# Substitutions in a minibinder against UDP-glucose 4-epimerase

The target was UDP-glucose 4-epimerase from the Terrabacteria group.

Target sequence: MQFVFSSTAAVYASSPDPLTEDSSLQPANVYGETKLMIERMLHWHNQVHGLRYAALRYFNACGALPGRGEAHQPETHLIPRLMQVALGQQASFSIHGTDYATPDGTCIRDYIHIADLAAAHLVALRALANQPVLTYNLGSGHGYSVRQLLERARSITGCPIAAVEAPRRAGDAARLVALPAKIERELGWRAQHSDLDGILTTAWDWHRSHPHGYRAA

Starting binder: MSLEELLIEIILINQELVEALEEDGAEILSSDFGVASVKSDDGNEPISGAIVTFKDIDDNIYTIVLIMRPDGTLRIILLDEDGEILREFEIEPN

The two are predicted to dock like this:
Amino acid sequence: MQFVFSSTAAVYASSPDPLTEDSSLQPANVYGETKLMIERMLHWHNQVHGLRYAALRYFNACGALPGRGEAHQPETHLIPRLMQVALGQQASFSIHGTDYATPDGTCIRDYIHIADLAAAHLVALRALANQPVLTYNLGSGHGYSVRQLLERARSITGCPIAAVEAPRRAGDAARLVALPAKIERELGWRAQHSDLDGILTTAWDWHRSHPHGYRAA
Amino acid sequence: MSLEELLIEIILINQELVEALEEDGAEILSSDFGVASVKSDDGNEPISGAIVTFKDIDDNIYTIVLIMRPDGTLRIILLDEDGEILREFEIEPN
Repeated sequence: MQFVFSSTAAVYASSPDPLTEDSSLQPANVYGETKLMIERMLHWHNQVHGLRYAALRYFNACGALPGRGEAHQPETHLIPRLMQVALGQQASFSIHGTDYATPDGTCIRDYIHIADLAAAHLVALRALANQPVLTYNLGSGHGYSVRQLLERARSITGCPIAAVEAPRRAGDAARLVALPAKIERELGWRAQHSDLDGILTTAWDWHRSHPHGYRAA
Repeated sequence: MSLEELLIEIILINQELVEALEEDGAEILSSDFGVASVKSDDGNEPISGAIVTFKDIDDNIYTIVLIMRPDGTLRIILLDEDGEILREFEIEPN
């Protein structure tokens, strides 16, 4: 049996530097800890039963496929919240922390479009024919600050998005960027749909045409 | 259905499930997905799957497992917190 697991880059210890697959594992929250526990279970199944598996680690999966649907993970993803404010469903967007050691004081995050995520799972599954255990970071290779995300969302939607500054959230790191160099080098995978404007455009098109998501209006 | 399409469909169905559960007042505890190649009588068959663990409004914990095959058949399995199957069924493709 071959299995490709959608893990997370939140398994890594916080670092001011972009993260590689060799970075220390020290989740700062329950989400990251749960995914790391699953990775450890997969490791045991490999050792005991010969399971061939790949773990794909990324921070924020998001975006929409025209005519098909939208998805985002984790559930607290900033992009759906920005779209809710743009639609008038929420009064304001909260910027949690403006005093981080980053160029504009706000946190830096990495984003991947769900189409790129799916392509990565395909190439990883094929690679398991040659190697029994694989671990790869996924990402666009670019980090974006919360202020950059907000500004691009305002531009893409054409809507006022009111923002308020709020205290830091516990467990938020200043920079969460996972470098995809290993999967690019070994498997030839590169994100093709994960530029920030493209992600925001597809997400906006979905949310403005489906203001209540998948449920019937 | 290609393997890429199998994964895309399970990602989108998982999102729809999560939204339906949250609308009913559930708290999503975890949501995971992936793809596998599984042995069958005719060789290896690709499948995609998702697993959502949630707490309902009464604090009961359940898990829903989604499994999609290349012909578009979707198997849905409801588990209790001990992993016992409470309900399962299949939805055939249109």

All structures and binding outcomes here were computed rather than measured, so experiments might disagree.

## I to L at position 13, Q to E at position 15

Given these substitutions in its first helix, the variant was expected to bind more weakly than the incumbent, the starting design. Binder position 13 made no steady contact either way. E15 kept the glutamine's contact with target A71 and hydrogen bond to the H72 backbone, but lost Y214. A new negative charge near target E70 may have been unwelcome.

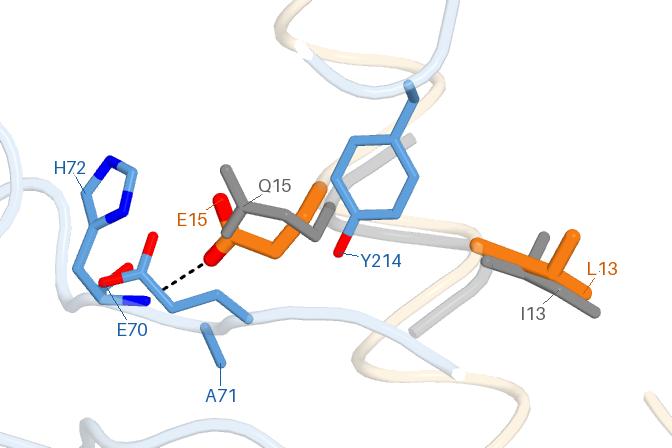
Q to E at 15 and I to L at 13 with target E70, A71, H72 and Y214; old side chains are gray, new ones orange and target residues blue. The close-ups each come from a single predicted structure, whose polar contacts are dashed; the description keeps to bonds found in a majority of the models.

## E to Q at position 5, E to A at position 19, F to M at position 33

The predicted outcome was a large loss of binding. Binder E5 had only grazed target R68, but E19 had held Y214, and F33, in the first strand, had packed against S6 and L117. The variant could not be placed confidently, leaving the cause unresolved.

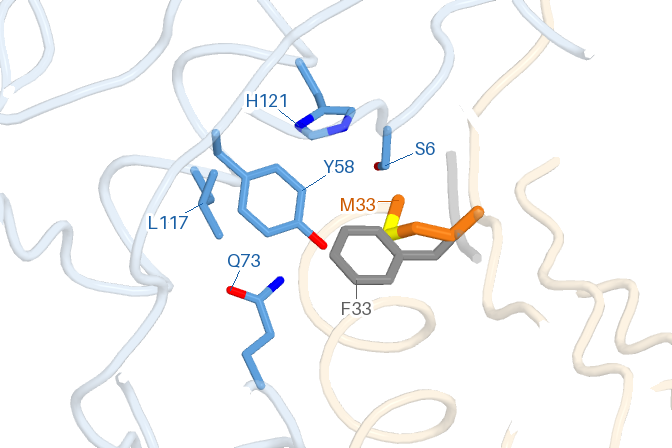
F to M at 33 with target S6, Y58, L117 and H121.

## Q to E at position 15, F to M at position 33, S to L at position 37

In the model, this binder bound far more weakly than the incumbent. Its E15 hydrogen-bonded to target H72, and its L37 reached L125. Its M33 kept the backbone bond to target S6 but lost the packing on S6 and L117, suggesting that a flexible chain replaced the aromatic ring poorly.

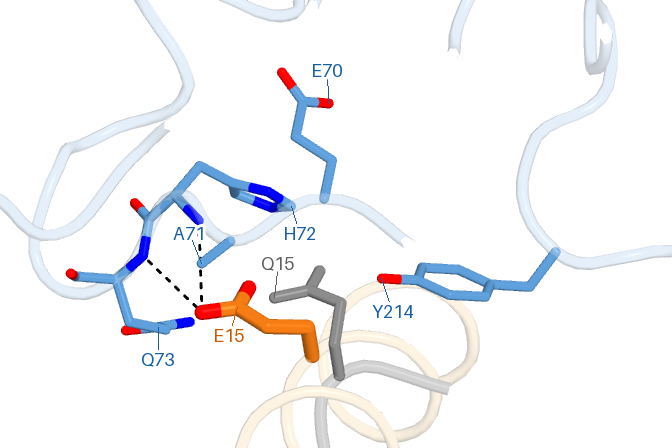
Q to E at 15 with target E70, A71, H72, Q73 and Y214.

## E to R at position 5, L to F at position 12

According to the prediction, this pair made the binder worse at holding the target. Its R5 found no steady partner. Its F12 kept the leucine's contacts with the target's R68–E70 loop and added I114, but binder Q15 and E19 both lost Y214. The bulkier ring may have shifted the helix.

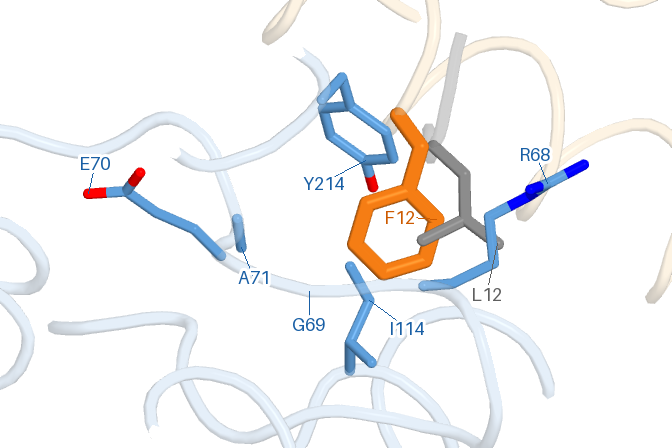
L to F at 12 with target R68, G69, E70, I114 and Y214.

## V to R at position 18, E to Y at position 23

These helix substitutions were predicted to reduce affinity sharply. Binder V18 had only brushed target E75, whereas E23 had formed a salt bridge with R215, which tyrosine cannot do. That was a plausible cost, but the model gave no reliable arrangement to check it against.

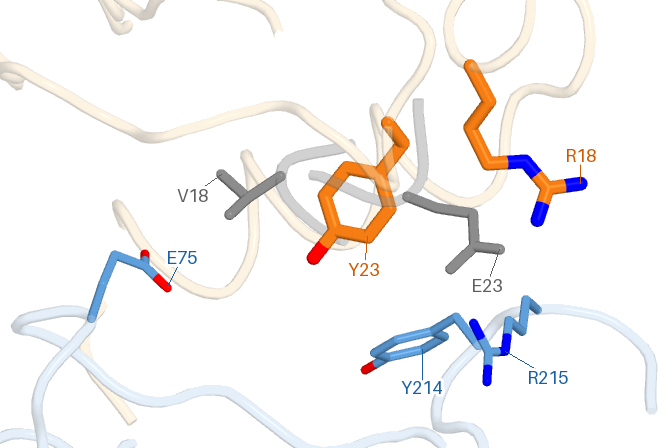
E to Y at 23 and V to R at 18, laid onto the earlier pose, with target E75, Y214 and R215.

## L to M at position 12, Q to E at position 15, E to D at position 19

Versus the incumbent, this variant was probably a much weaker binder. Its M12 traded target R68 for A71 and I114. Its E15 and shorter D19 both hydrogen-bonded to target H72, and both let go of Y214. The new bonds apparently did not compensate.

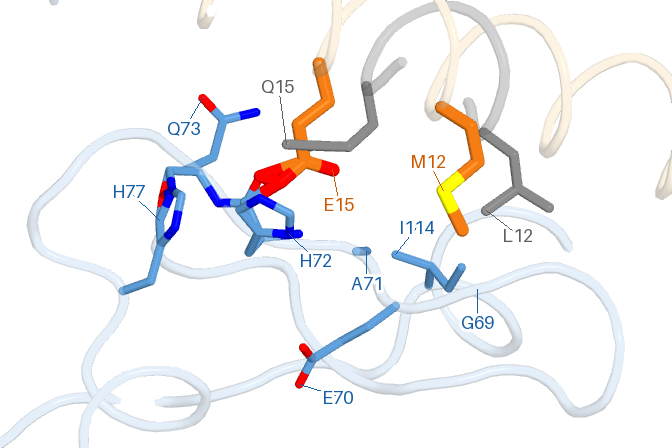
L to M at 12 and Q to E at 15 with target G69, E70, A71, H72 and I114.

## L to M at position 12, Q to E at position 15

With just these two substitutions, the variant was expected to fall far short of the incumbent in binding. Binder M12 covered target R68 through A71, but E15 made only glancing contacts, and E19 lost its bond to the Y214 backbone. The previous large loss therefore did not require aspartate at position 19.

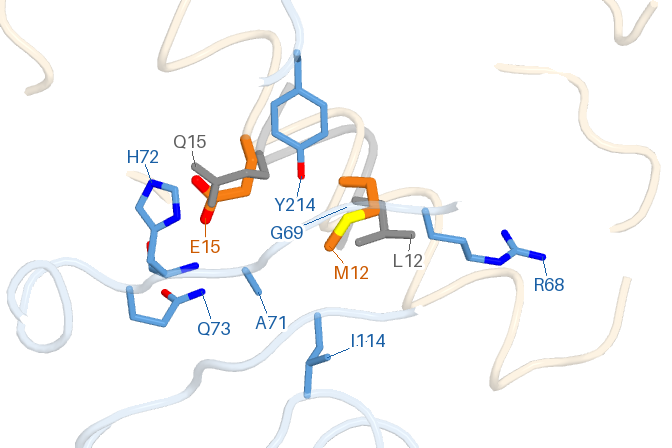
L to M at 12 and Q to E at 15 with target R68, A71, H72 and Y214.

## I to Y at position 11, E to R at position 19, V to N at position 38

The computed outcome was a loss of binding. Binder Y11 packed on target A61 and I114, where isoleucine had made little contact, while N38 lost a faint touch on M1. Binder R19 left target Y214 for H72 and Q73, swapping a like-charge neighbor, E70, for another, R215. Binder Q15 also lost its hold on A71 and H72, so reversing the charge may simply have relocated the repulsion while unsettling the loop contacts.

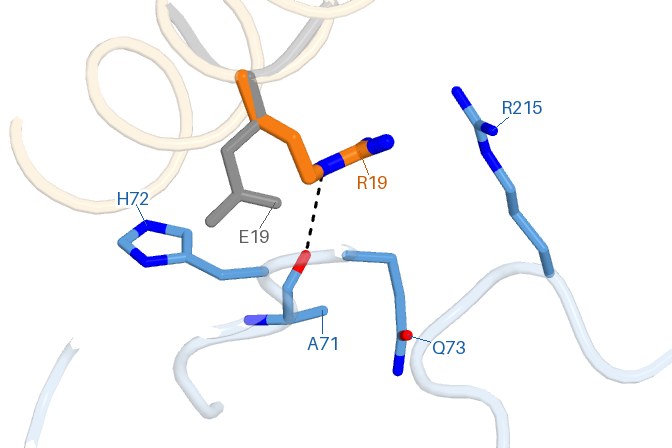
E to R at 19, with the old binder laid onto the new pose, near target H72, Q73 and R215.

## I to L at position 8, Q to E at position 15, E to N at position 19

This binder was modelled as weaker than the incumbent. Its L8 kept target L65 and A118 and added I114, a reasonable fit for a hydrophobic patch. However, its E15 lost target Y214 and its N19 barely reached that ring, which seemed the likelier cost.

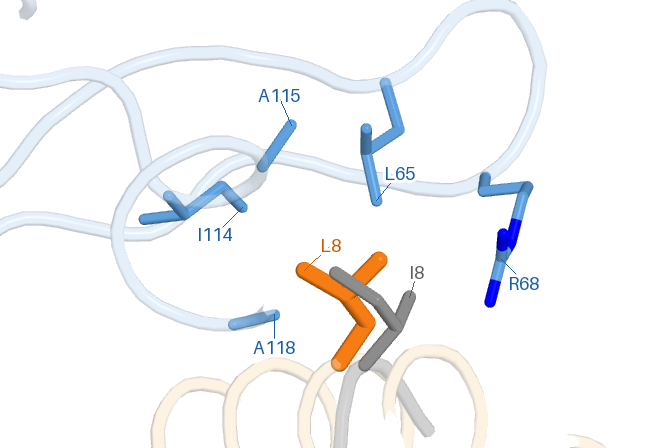
I to L at 8 with target L65, I114 and A118.

## L to T at position 12, E to Q at position 19, V to M at position 38

The prediction made this binder much worse at holding the target. Its small, polar T12 left the target's R68–E70 loop for Y214, and its Q19 had no steady contact. Its M38, like valine, only grazed target M1. Uncovering the loop probably contributed to the loss.

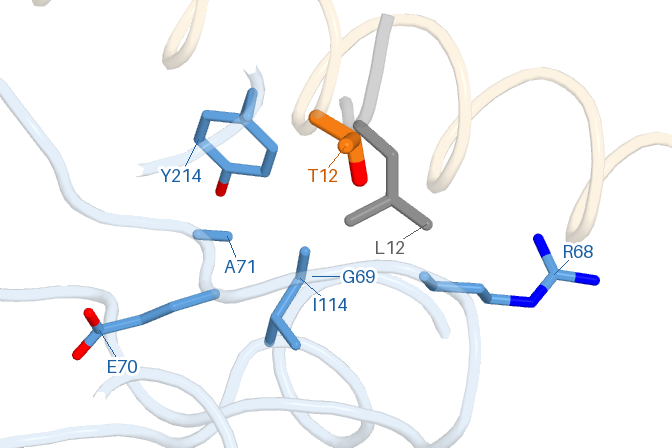
L to T at 12 with target R68, G69, E70 and Y214.

## L to G at position 3, E to M at position 19, A to S at position 36

Together, these were predicted to reduce affinity. Binder G3 gave up most of the leucine's packing on target L122 and L125, and M19 moved from Y214 to H72. In the strand, S36 exchanged packing on target F3 for a hydrogen bond to the Q2 backbone. Any of these could have mattered.

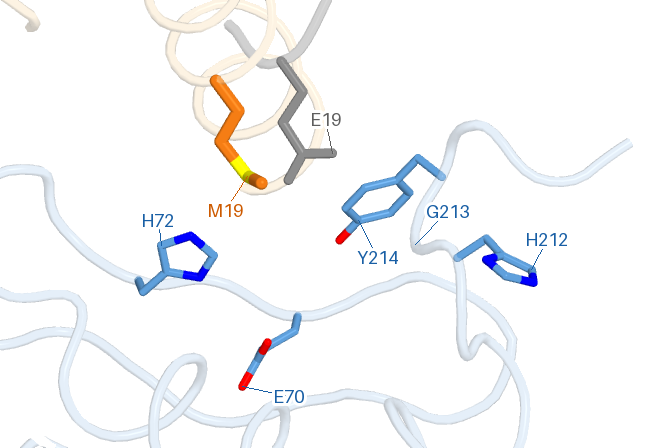
E to M at 19 with target E70, H72 and Y214.

## L to D at position 3, S to L at position 37

Versus the incumbent, this was probably the stronger binder, and it became the new incumbent. Its D3 kept target L122 but released L125. Its L37 retained the backbone bond to target Q2 and covered L125, as did P46 from the binder's second strand. Aspartate suits the start of a helix, and the strands apparently took over the hydrophobic contact, though neither substitution was tested alone.

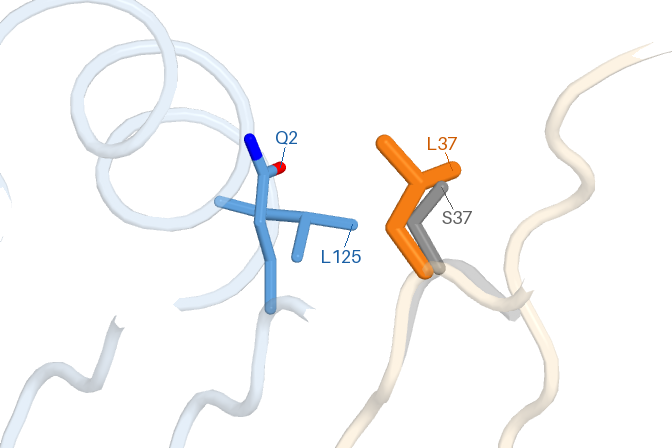
S to L at 37 with target Q2 and L125.

## E to R at position 9, L to N at position 37, P to S at position 46

Given these substitutions, the variant was expected to roughly equal the incumbent in binding, and it was not kept. Binder R9 lost the salt bridge to target R68, and S46 scarcely reached L125. Binder N37 still packed on target L125 and added a hydrogen bond to Q2, which may have offset those losses.

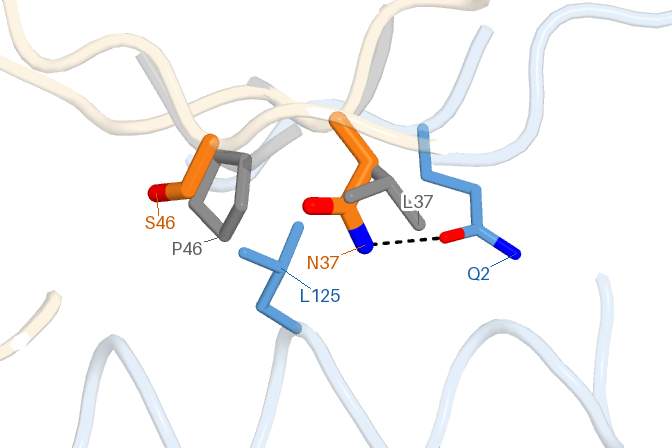
L to N at 37 and P to S at 46 with target Q2 and L125.

## L to V at position 7, D to N at position 32, P to I at position 46

The predicted outcome was improved binding, and all three were carried forward. Binder V7 kept target A118, H121 and L122, N32 replaced a salt bridge to K35 with a hydrogen bond, and I46 stayed on L125. Binder I11 and V38 gained packing on target L117 and M1. The smaller valine may have let the helix settle closer, and isoleucine favors strands more than proline does, but the contacts singled out no cause.

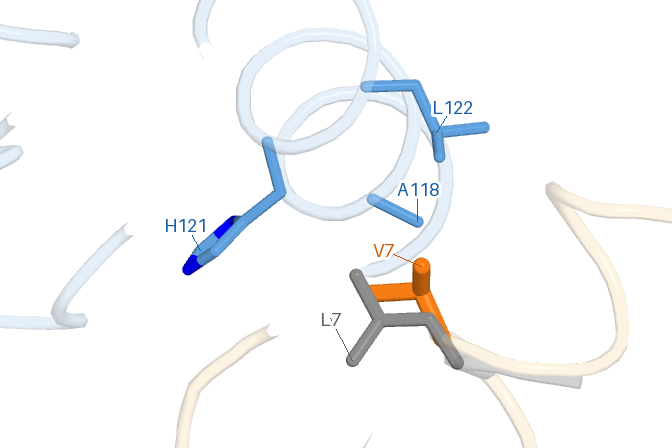
L to V at 7 with target A118, H121 and L122.

## Q to L at position 15, E to D at position 16, E to P at position 23

In the model, this binder bound far more weakly than the incumbent and sat differently. Its L15 and D16 left target Y214 for A61 and H72, respectively, and its P23 lost the R215 salt bridge. Leucine cannot reproduce glutamine's side-chain hydrogen bonding and proline disrupts helices, so this end probably lost its anchors.

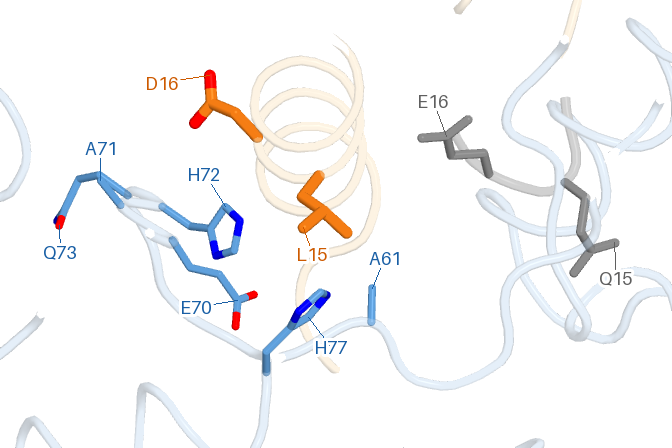
Q to L at 15 and E to D at 16, with the old binder laid onto the new pose, near target A61, A71 and H72.

## Q to K at position 15, E to F at position 16, F to Q at position 33

According to the prediction, these made the binder worse at holding the target. Its K15 only skimmed target E70 despite the opposite charge, and neither K15 nor F16 held Y214. Its polar Q33 kept target S6 but lost L117, again suggesting a need for the ring.

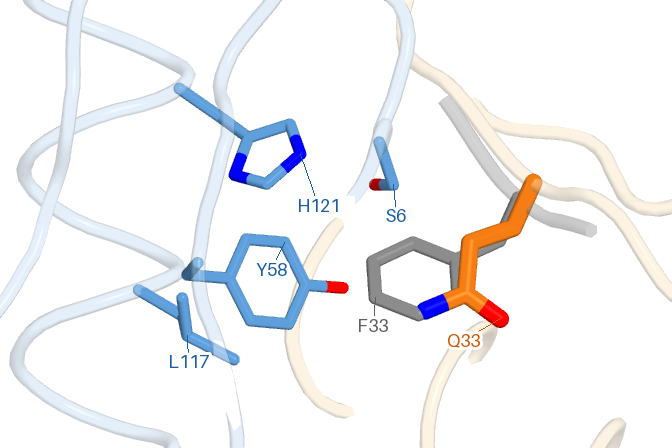
F to Q at 33 with target S6, Y58, L117 and H121.

## What the predictions favor

The best design carried L to D at position 3, L to V at 7, D to N at 32, S to L at 37 and P to I at 46. It was predicted to bind far better than the start, with a confidently modelled interface in which binder D3 also formed a salt bridge with target R126.

Final binder: MSDEELVIEIILINQELVEALEEDGAEILSSNFGVALVKSDDGNEIISGAIVTFKDIDDNIYTIVLIMRPDGTLRIILLDEDGEILREFEIEPN

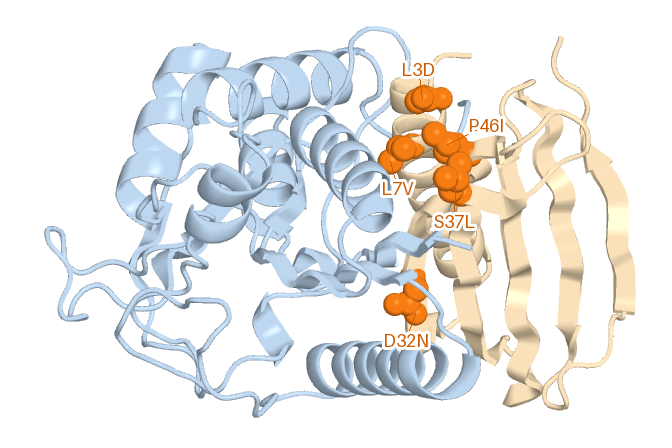
The final complex, with the target pale blue, the binder pale orange and the changed side chains as orange spheres.

The predictions favored a binder strand whose backbone at positions 33, 35 and 37 paired with target S6, V4 and Q2, with F33 against L117 and a polar residue at 32 facing K35. They also favored aliphatic side chains at binder positions 7, 8, 11, 37 and 46, covering target L65 and the helix from I114 to L125. Asparagine at 37 and the loss of the E9 salt bridge were tolerated in combination.

Along the target's loops, the predictions favored binder L12 on R68–E70, Q15 bonded to the H72 backbone, E16 and E19 against Y214, and E23 paired with R215. Every variant that replaced binder L12, Q15, E16, E19, E23 or F33 was predicted to bind more weakly, though each carried several substitutions. The main thing to avoid appeared to be gaining new contacts at the expense of target Y214.